The target is PurS, a subunit of phosphoribosylformylglycinamidine synthase from Actinomycetota: MRVVVSITRKDGLSDPEGATTAKALRQLGYPVGEVHFGRTITLEVDAADAAAARAAATDMCTRLLANPVIEDFTVFVSEGEAVR

The starting binder is a 125-residue nanobody: QVQLQESGGGLVQAGGSLRLSCAASGHTFSLKIAGWFRQAPGKEREFVGAILLFDGFTSYADSVKDRFTISRDNAKNTVYLEMNNLKPEDTAVYYCAAVNRYIQSYSEPEAYKYWGQGTQVTVSS

Predicted structure:
């Protein structure tokens, strides 16, 4: 099953890459506000059903793919019907 | 600070189609996930489906999979629910919901911060 994981920093926490990028863009003259970085991870999970795939991917996020102290994440399970 | 308004509800015969809209206003830039829920009389609010607003990926409840489609129009700050092959058991008040962070429990109503007032969908036999 195809799984999509979306990850970004929790609201109110610093984003050092975002802050550095925003400063650089302003120094180049671009009128930007805050810049925030996130990531999307797409993976195939060999699981019996969508619930099992979601549980496995959630465990992967809490143990490896995300840092749950500083990041929010969500897991979407695609069964080949998701719109891109 | 975010307001949601559903529209497009009404009466339709079984096997018919209907398209609901959810227009968002206010600080909509921060929204991450939108969801559709429904509630039939005497029942608890039921998850219908959700969309990741940035990526457009969708997830659906099993009862509506293959019949319902969620989409978005970012230029209009609007999310749609296209309902096909409607059945009498789809009769409910349909609610649009949204949240400004990624959440694990997007099928749970309590995870959403902003809610519309609902639109009635009635499917006659």
């Amino acid at each position: 099953m195809r799984v999509v994981v979306s990850i970004t920093r929790k609201d109110g926490l610093s984003d050092p890459e975002g802050a550095t990028t925003a400063k650089a863009l302003r120094q180049l003259g671009y009128p930007v506000g805050e810049v925030h970085f996130g990531r999307t991870i797409t993976l195939e999970v060999d699981a019996a059903d969508a619930a099992a795939a979601r549980a496995a991917a959630t465990d992967m996020c809490t143990r490896l793919l995300a840092n749950p102290v500083i990041e929010d994440f969500t897991v979407f399970v695609s069964e080949g019907e998701a719109v891109r | 600070q975010v307001q949601l308004q559903e529209s497009g509800g009404g009466l339709v015969q079984a096997g018919g189609s209907l398209r609901l809209s959810c227009a968002a206003s206010g600080h909509t830039f921060s929204l991450k996930i939108a969801g559709w829920f429904r509630q039939a009389p005497g029942k608890e609010r039921e998850f219908v489906g959700a969309i990741l607003l940035f990526d457009g990926f969708t997830s659906y409840a099993d009862s509506v999979k293959d019949r319902f489609t969620i989409s978005r129009d970012n230029a209009k700050n609007t999310v749609y629910l296209e309902m096909n092959n409607l059945k009498p058991e789809d009769t409910a008040v349909y609610y649009c919901a949204a949240v400004n962070r990624y959440i694990q429990s997007y099928s749970e109503p309590e995870a959403y911060k902003y809610w519309g007032q609902g639109t009635q969908v009635t499917v006659s036999s």

The site on the target takes in strand residues Val4, Ser6 to Thr8, Thr40 and Asp72 to Val77, helix residues Arg54 and Thr58, and loop residues Lys10, Asp11 and Glu79. Numbering runs sequentially along each chain, without an antibody scheme.

All structures and binding effects here come from computation, not laboratory measurement. Each trial is compared with the parent sequence, the best design so far. At the outset this is the starting nanobody, which cannot be placed on the target with confidence.

## Trial 1: positions 52 and 104

Does L52W + Q104E make the nanobody a weaker binder of PurS?

Prediction: yes, weaker. The substitutions put a bulky indole in CDR2 and a negative charge in CDR3. Neither parent nor variant docks reliably, so contacts cannot explain the decline. The parent sequence stays.

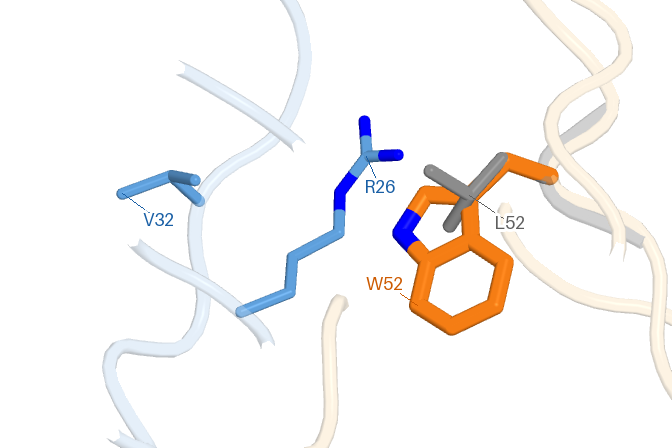
L52W near target Arg26 and Val32, with the old binder overlaid on the new pose; close-ups show old side chains in gray, new ones in orange and target residues in blue. Each close-up shows one of several predicted models, with close polar atoms joined by dashes; the text goes by what most predictions agree on, which may be fewer bonds.

## Trial 2: position 52

Is binding diminished in the L52G variant?

Prediction: yes, diminished. Glycine removes this CDR2 side chain and frees the backbone, and the pose remains uncertain. With both a larger and a smaller residue faring worse, leucine may be a suitable size, although tryptophan was not tested alone. Leu52 is kept.

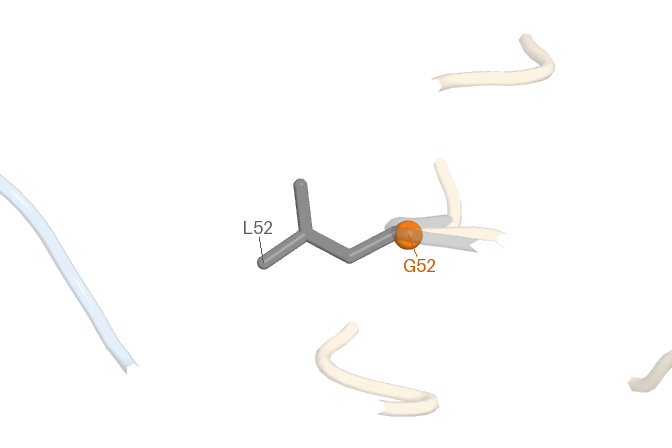
L52G, with the old binder overlaid on the new pose and no target residue close enough to draw.

## Trial 3: positions 55 and 102

What does D55S + Y102K do to binding?

Prediction: reduced binding. CDR2 loses an acid and CDR3 trades an aromatic ring for a flexible cation, making the binder more positive. No dependable interface emerges to show which change matters, and both are dropped.

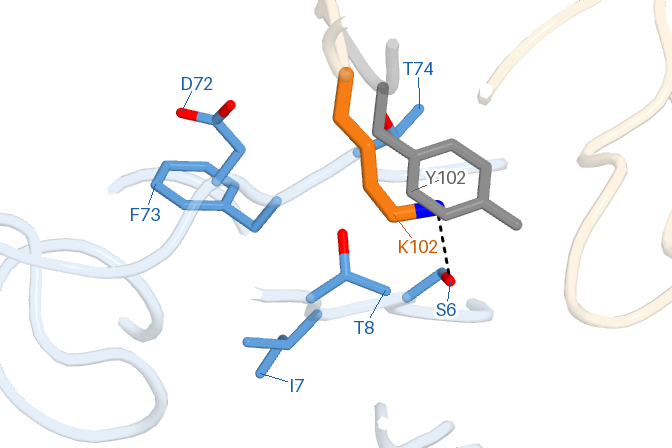
Y102K with target Ser6 to Thr8 and Asp72 to Thr74.

## Trial 4: positions 59 and 106

Does S59H + Y106S weaken the binder?

Prediction: yes, it binds more weakly. A small hydroxyl gives way to an imidazole in CDR2, while CDR3 loses a large aromatic surface. The docking is still too uncertain to assign a cause. The parent sequence stands.

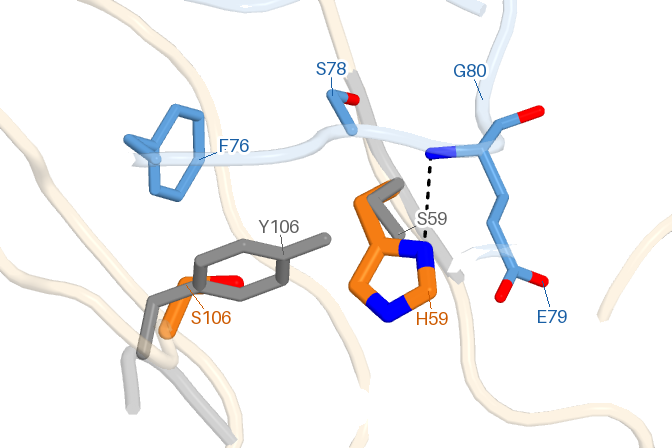
S59H + Y106S near target Phe76, Ser78, Glu79 and Gly80, with the old binder overlaid on the new pose.

## Trial 5: positions 102 and 106

Is binding diminished in the Y102I + Y106L variant?

Prediction: yes, it is diminished. Both CDR3 tyrosines become aliphatic, staying hydrophobic but losing their rings and hydroxyls. The nanobody still finds no settled orientation, and the pair is discarded.

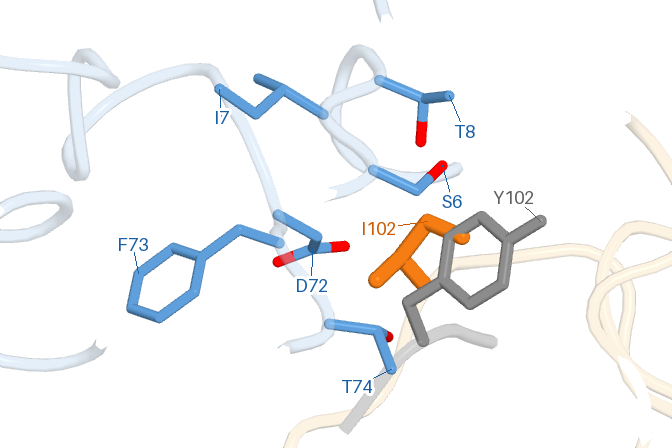
Y102I with target Ser6 to Thr8 and Asp72 to Thr74.

## Trial 6: positions 51 and 55

What is the consequence of I51W + D55L for binding?

Prediction: reduced binding. CDR2 gains hydrophobic bulk and sheds a charge, without yielding a trustworthy pose. Position 51 usually faces a nanobody's core, where tryptophan might fit poorly, but the two effects cannot be separated. Neither substitution is kept.

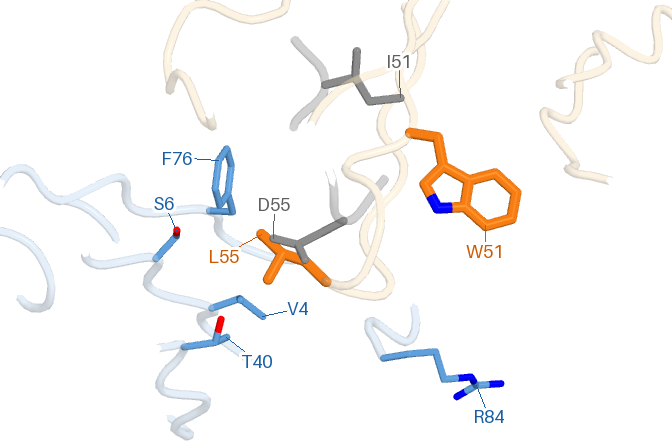
I51W + D55L with target Val4, Ser6, Thr40, Phe76 and Arg84.

## Trial 7: positions 52 and 59

Does L52N + S59A make this a weaker binder?

Prediction: yes, weaker. In CDR2, a polar amide replaces leucine and serine loses its hydroxyl. There are again no reliable contacts to interpret, though every variant lacking Leu52 has fared worse. The parent sequence is unchanged.

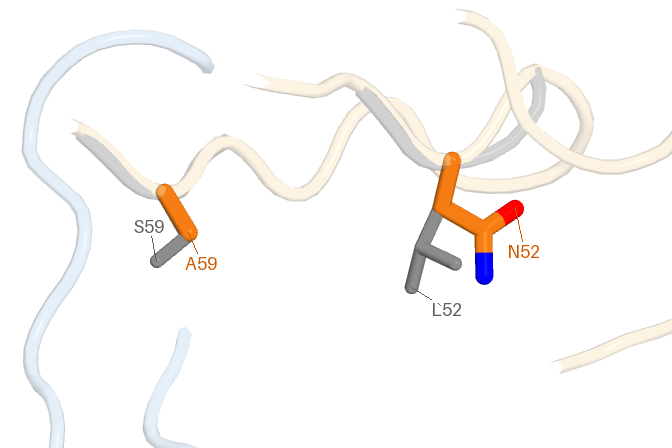
L52N + S59A, with the old binder overlaid on the new pose and no target residue near enough to draw.

## Trial 8: positions 57 and 106

Is binding diminished by F57I + Y106T?

Prediction: yes, diminished. Aromatic residues in CDR2 and CDR3 become smaller and beta-branched, and the placement stays doubtful. Serine, leucine and threonine at 106 have each appeared in a poorer pair, which hints at a use for tyrosine without proving it. The pair is set aside.

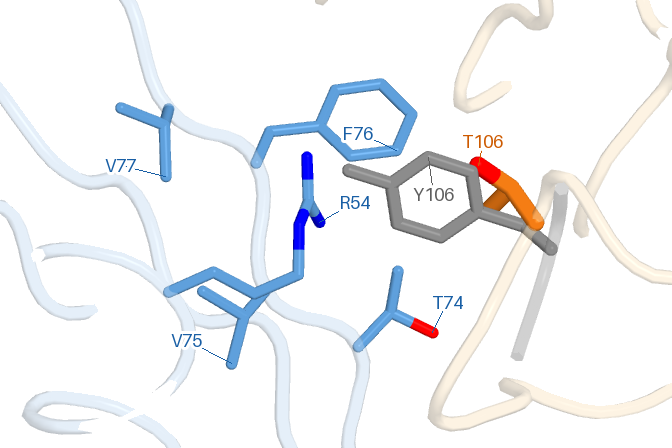
Y106T with target Arg54 and Thr74 to Val77.

## Trial 9: positions 55 and 102

How does D55L + Y102L affect binding?

Prediction: enhanced binding. Where the parent had no reliable contacts, the model now gives a confident complex. In CDR2, Leu55 rests against target Thr40. In CDR3, Leu102 nestles among target Ser6, Ile7, Thr8, Asp72, Phe73 and Thr74, touching two strands.

Leucine may fit this patch more comfortably than tyrosine. Yet D55L did not help alongside I51W, and neither leucine is tested alone, so credit belongs to the pair. This variant becomes the parent sequence.

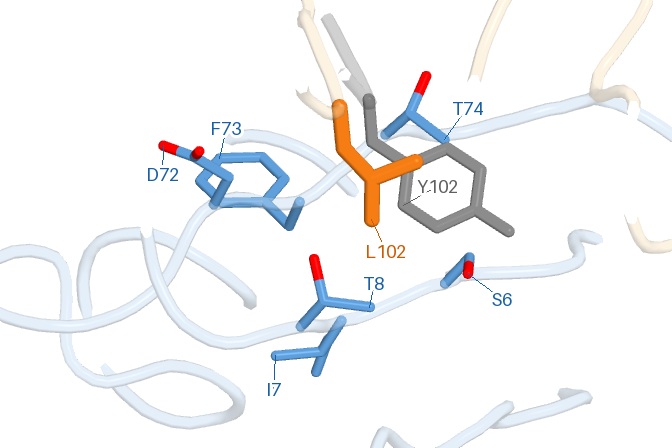
Y102L with target Ser6 to Thr8 and Asp72 to Thr74.

## Trial 10: positions 101 and 102

Does R101Q + L102E weaken the binder?

Prediction: no, binding is about the same. In CDR3, Arg101 forms a salt bridge with target Asp72 but lies near the like charge of Lys10. Gln101 gives up both and only grazes Asp11 and Asp72. Glu102 keeps most of leucine's packing and hydrogen-bonds to target Ser6, Thr8 and Thr74.

Elsewhere, binder His27 gains a hydrogen bond to target Glu34, while binder Lys32 and Tyr106 settle against Thr8 and Thr74, respectively. These gains may offset the lost salt bridge and the cost of desolvating glutamate. The hydroxyl-lined patch evidently accepts a polar occupant, but without a net gain the parent sequence stays.

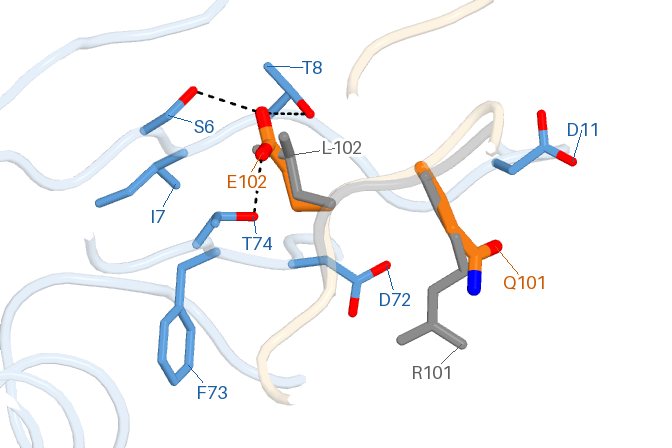
R101Q + L102E with target Ser6 to Thr8, Asp11 and Asp72 to Thr74.

## Trial 11: position 103

Is binding diminished in the I103N variant?

Prediction: yes, greatly. In the parent, the backbone of CDR3 Ile103 hydrogen-bonds to target Thr74; with asparagine, the whole pose becomes uncertain. Asparagine has the same backbone groups, so the side chain probably matters indirectly. Hydrophobic, beta-branched isoleucine favors an extended conformation and may hold the loop ready for that bond. Ile103 is retained.

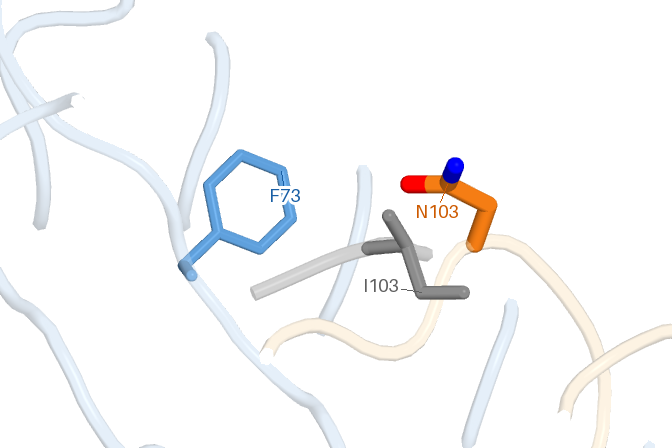
I103N beside target Phe73.

## Trial 12: positions 29 and 56

What does F29H + G56M do to binding?

Prediction: reduced binding. In CDR1, Phe29 brushes target Glu34 and His36, whereas His29 has no lasting contact. CDR2 position 56 makes none as either glycine or methionine. Binder Asp62 also ends up near target Glu79. That repulsion, or the loss of glycine's flexibility, could contribute. Both substitutions are dropped.

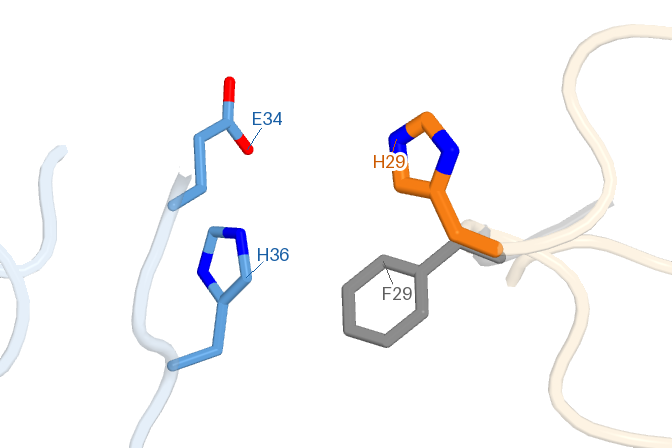
F29H with target Glu34 and His36.

## Trial 13: positions 56 and 103

Does G56E + I103R make the nanobody a weaker binder?

Prediction: yes, far weaker. Charges replace a CDR2 glycine with no steady target contact and the CDR3 isoleucine that bonds to target Thr74. The complex can no longer be modelled confidently. This echoes I103N, though G56E may share the blame. The parent sequence stands.

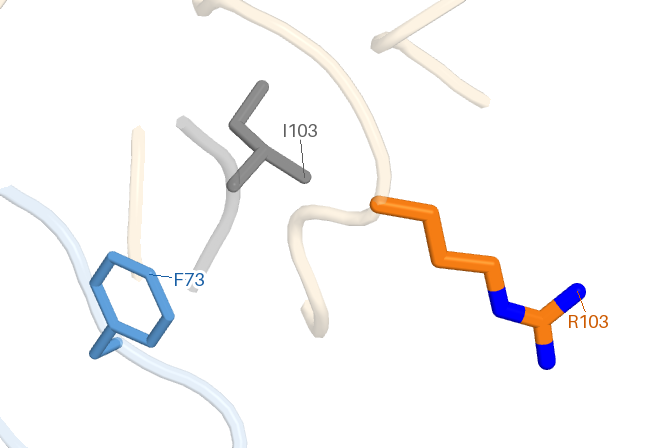
I103R beside target Phe73, with the variant overlaid on the earlier design's pose.

## Trial 14: positions 29 and 103

Is binding diminished in the F29D + I103L variant?

Prediction: yes, diminished. Asp29 loses CDR1's light touch on target Glu34 and His36. Leu103 preserves the backbone hydrogen bond to target Thr74, and binder Tyr106 gains packing on that threonine. The surviving pose suggests that hydrophobic character matters at 103. The decline could come from either substitution, and neither is carried forward.

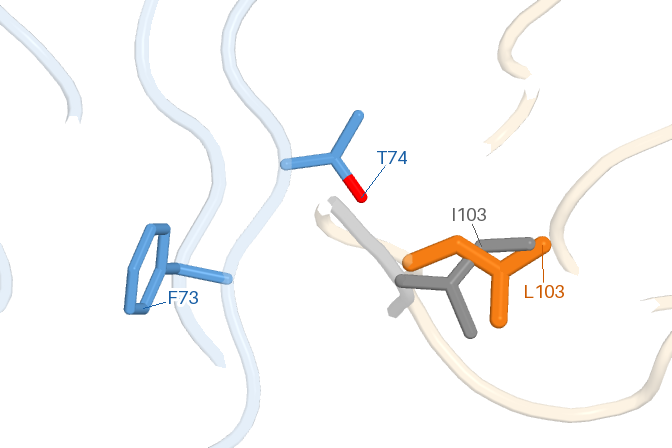
I103L with target Phe73 and Thr74.

## Trial 15: position 58

What is the consequence of T58I for binding?

Prediction: reduced binding. Binder Thr58, in CDR2, only skims target Phe76. Isoleucine does likewise and also grazes Val83, so the contacts do not explain the loss. Perhaps the hydroxyl suits a position that is hardly buried by the target. Threonine stays.

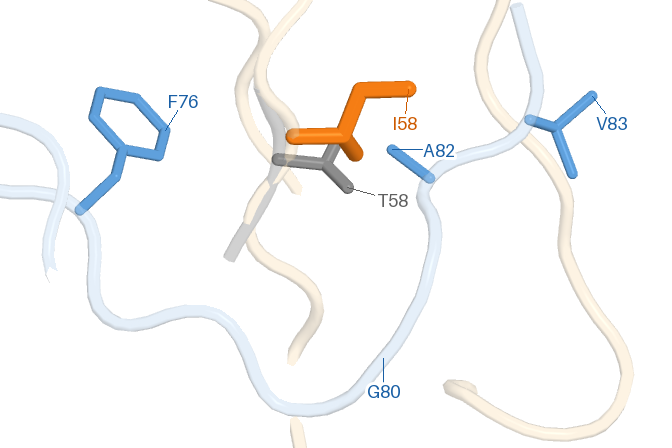
T58I with target Phe76, Gly80, Ala82 and Val83.

## Trial 16: position 107

Does S107D weaken the binder?

Prediction: no, it makes it far stronger. Ser107 in CDR3 has no persistent target contact, but Asp107 forms a salt bridge with Arg54 on the target's helix. The carboxylate complements the positive guanidinium and plausibly anchors CDR3 at a point beyond the strands. Because the substitution is made alone, the gain can be credited to it. This is the new parent sequence.

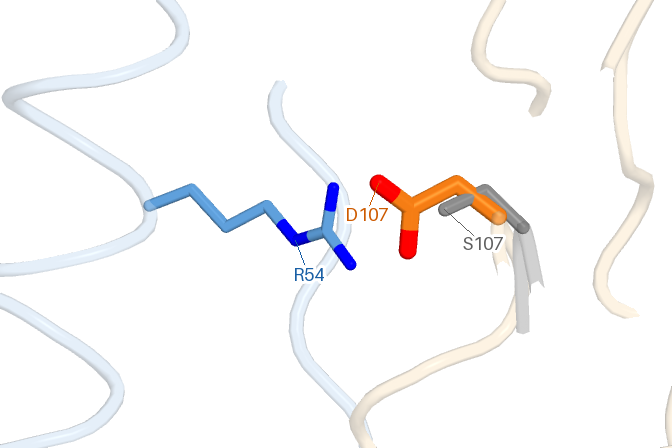
S107D with target Arg54.

## Trial 17: position 103

Is binding diminished in the I103D variant?

Prediction: yes, severely. The parent's backbone hydrogen bond to target Thr74 gives way to an unresolved pose, even with Asp107 present. Asparagine, arginine and aspartate at 103 all accompany this collapse, while leucine does not, supporting the inference that CDR3 needs a hydrophobic residue here. Ile103 remains.

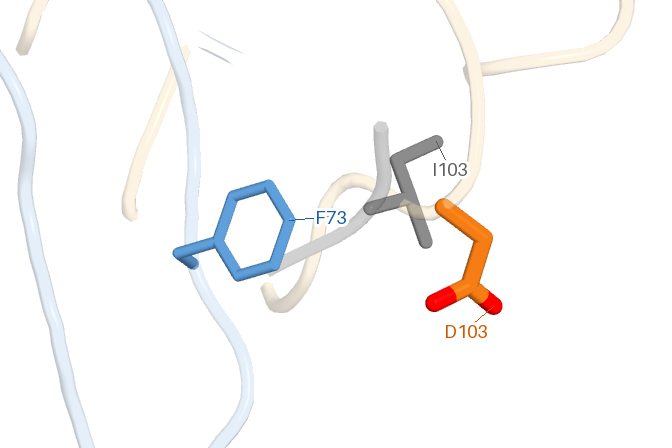
I103D beside target Phe73.

## Trial 18: positions 51 and 59

How does I51M + S59L affect binding?

Prediction: sharply reduced binding. In the parent's CDR2, Ile51 lightly touches target Phe76 and Ser59 packs against it. The variant has no dependable pose. Leucine might crowd the ring, or methionine might unsettle the loop's support. Size alone is not an established explanation, since alanine at 59 also belonged to a poorer pair. Both are rejected.

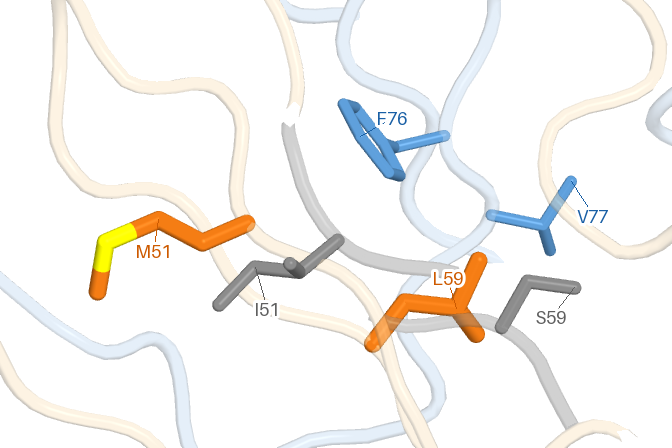
I51M + S59L with target Phe76 and Val77.

## Trial 19: positions 54 and 57

Does F54S + F57V make this a weaker binder?

Prediction: no, a stronger one. CDR2 position 54 has no steady target contact as either phenylalanine or serine. Phe57 packs against target Val4 and Phe76, while Val57 keeps only Phe76. Binder Ala50 now meets Phe76 too, and Leu55 leaves target Thr40.

Less bulk may let CDR2 settle around Phe76. However, the similar F57I did not help when paired with Y106T in an earlier parent, and neither change here is isolated. Both are carried forward.

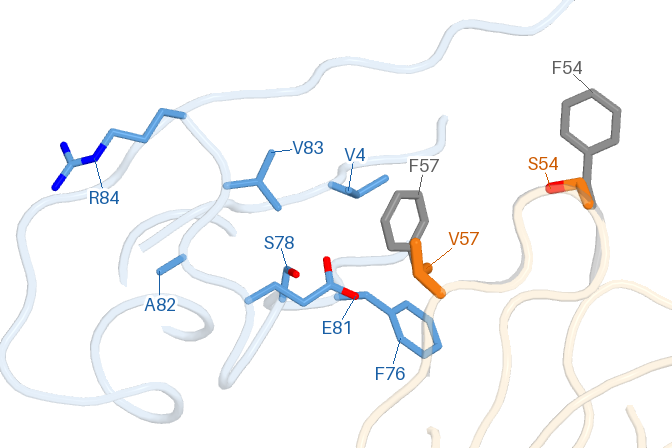
F54S + F57V with target Val4, Phe76, Ser78 and Glu81 to Arg84.

## What the target wants

The best design carries F54S + D55L + F57V + Y102L + S107D, has a confidently modelled interface, and is predicted to bind far better than the start: QVQLQESGGGLVQAGGSLRLSCAASGHTFSLKIAGWFRQAPGKEREFVGAILLSLGVTSYADSVKDRFTISRDNAKNTVYLEMNNLKPEDTAVYYCAAVNRLIQSYDEPEAYKYWGQGTQVTVSS

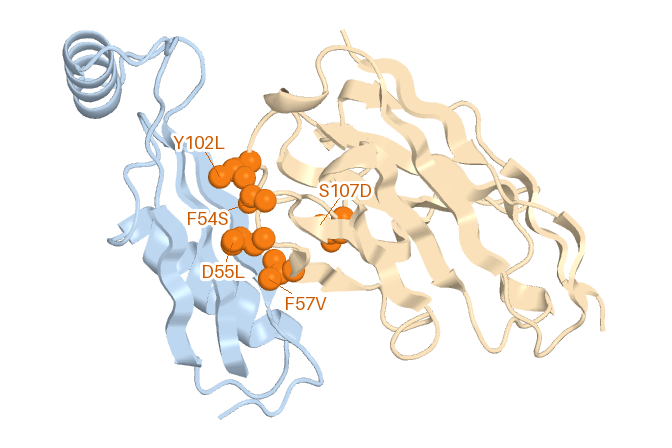
The final complex, with the target in pale blue, the binder in pale orange and side chains that differ from the start as orange spheres.

The predictions favor a CDR3 laid along the target's strand from Asp72 to Phe76. Leucine at binder position 102 covers the patch between that strand and Ser6 to Thr8, although glutamate is tolerated together with Gln101. Position 103 appears to need a hydrophobic side chain, with isoleucine the best supported, to sustain its backbone bond to target Thr74.

Target Arg54 offers the clearest single predicted gain, through an aspartate at binder position 107. Binder Gln104 also hydrogen-bonds to this arginine through the backbone and packs on Phe73. Binder Tyr106 lies against Arg54 and Phe76 and bonds to the Val75 backbone. Further salt bridges join binder Arg101 to target Asp72, despite nearby Lys10, and framework Lys65 to target Glu79.

Around target Phe76, the models favor small or aliphatic side chains at binder Ala50, Leu52, Val57 and Ser59, with Leu52 and CDR1 Ile33 also covering target Thr74.

Above all, the predictions argue against polar or charged residues at 103. They also disfavor glycine at 52 and isoleucine at 58 and, on evidence from pairs only, replacing Phe29, Ile51, Gly56, Ser59 or Tyr106.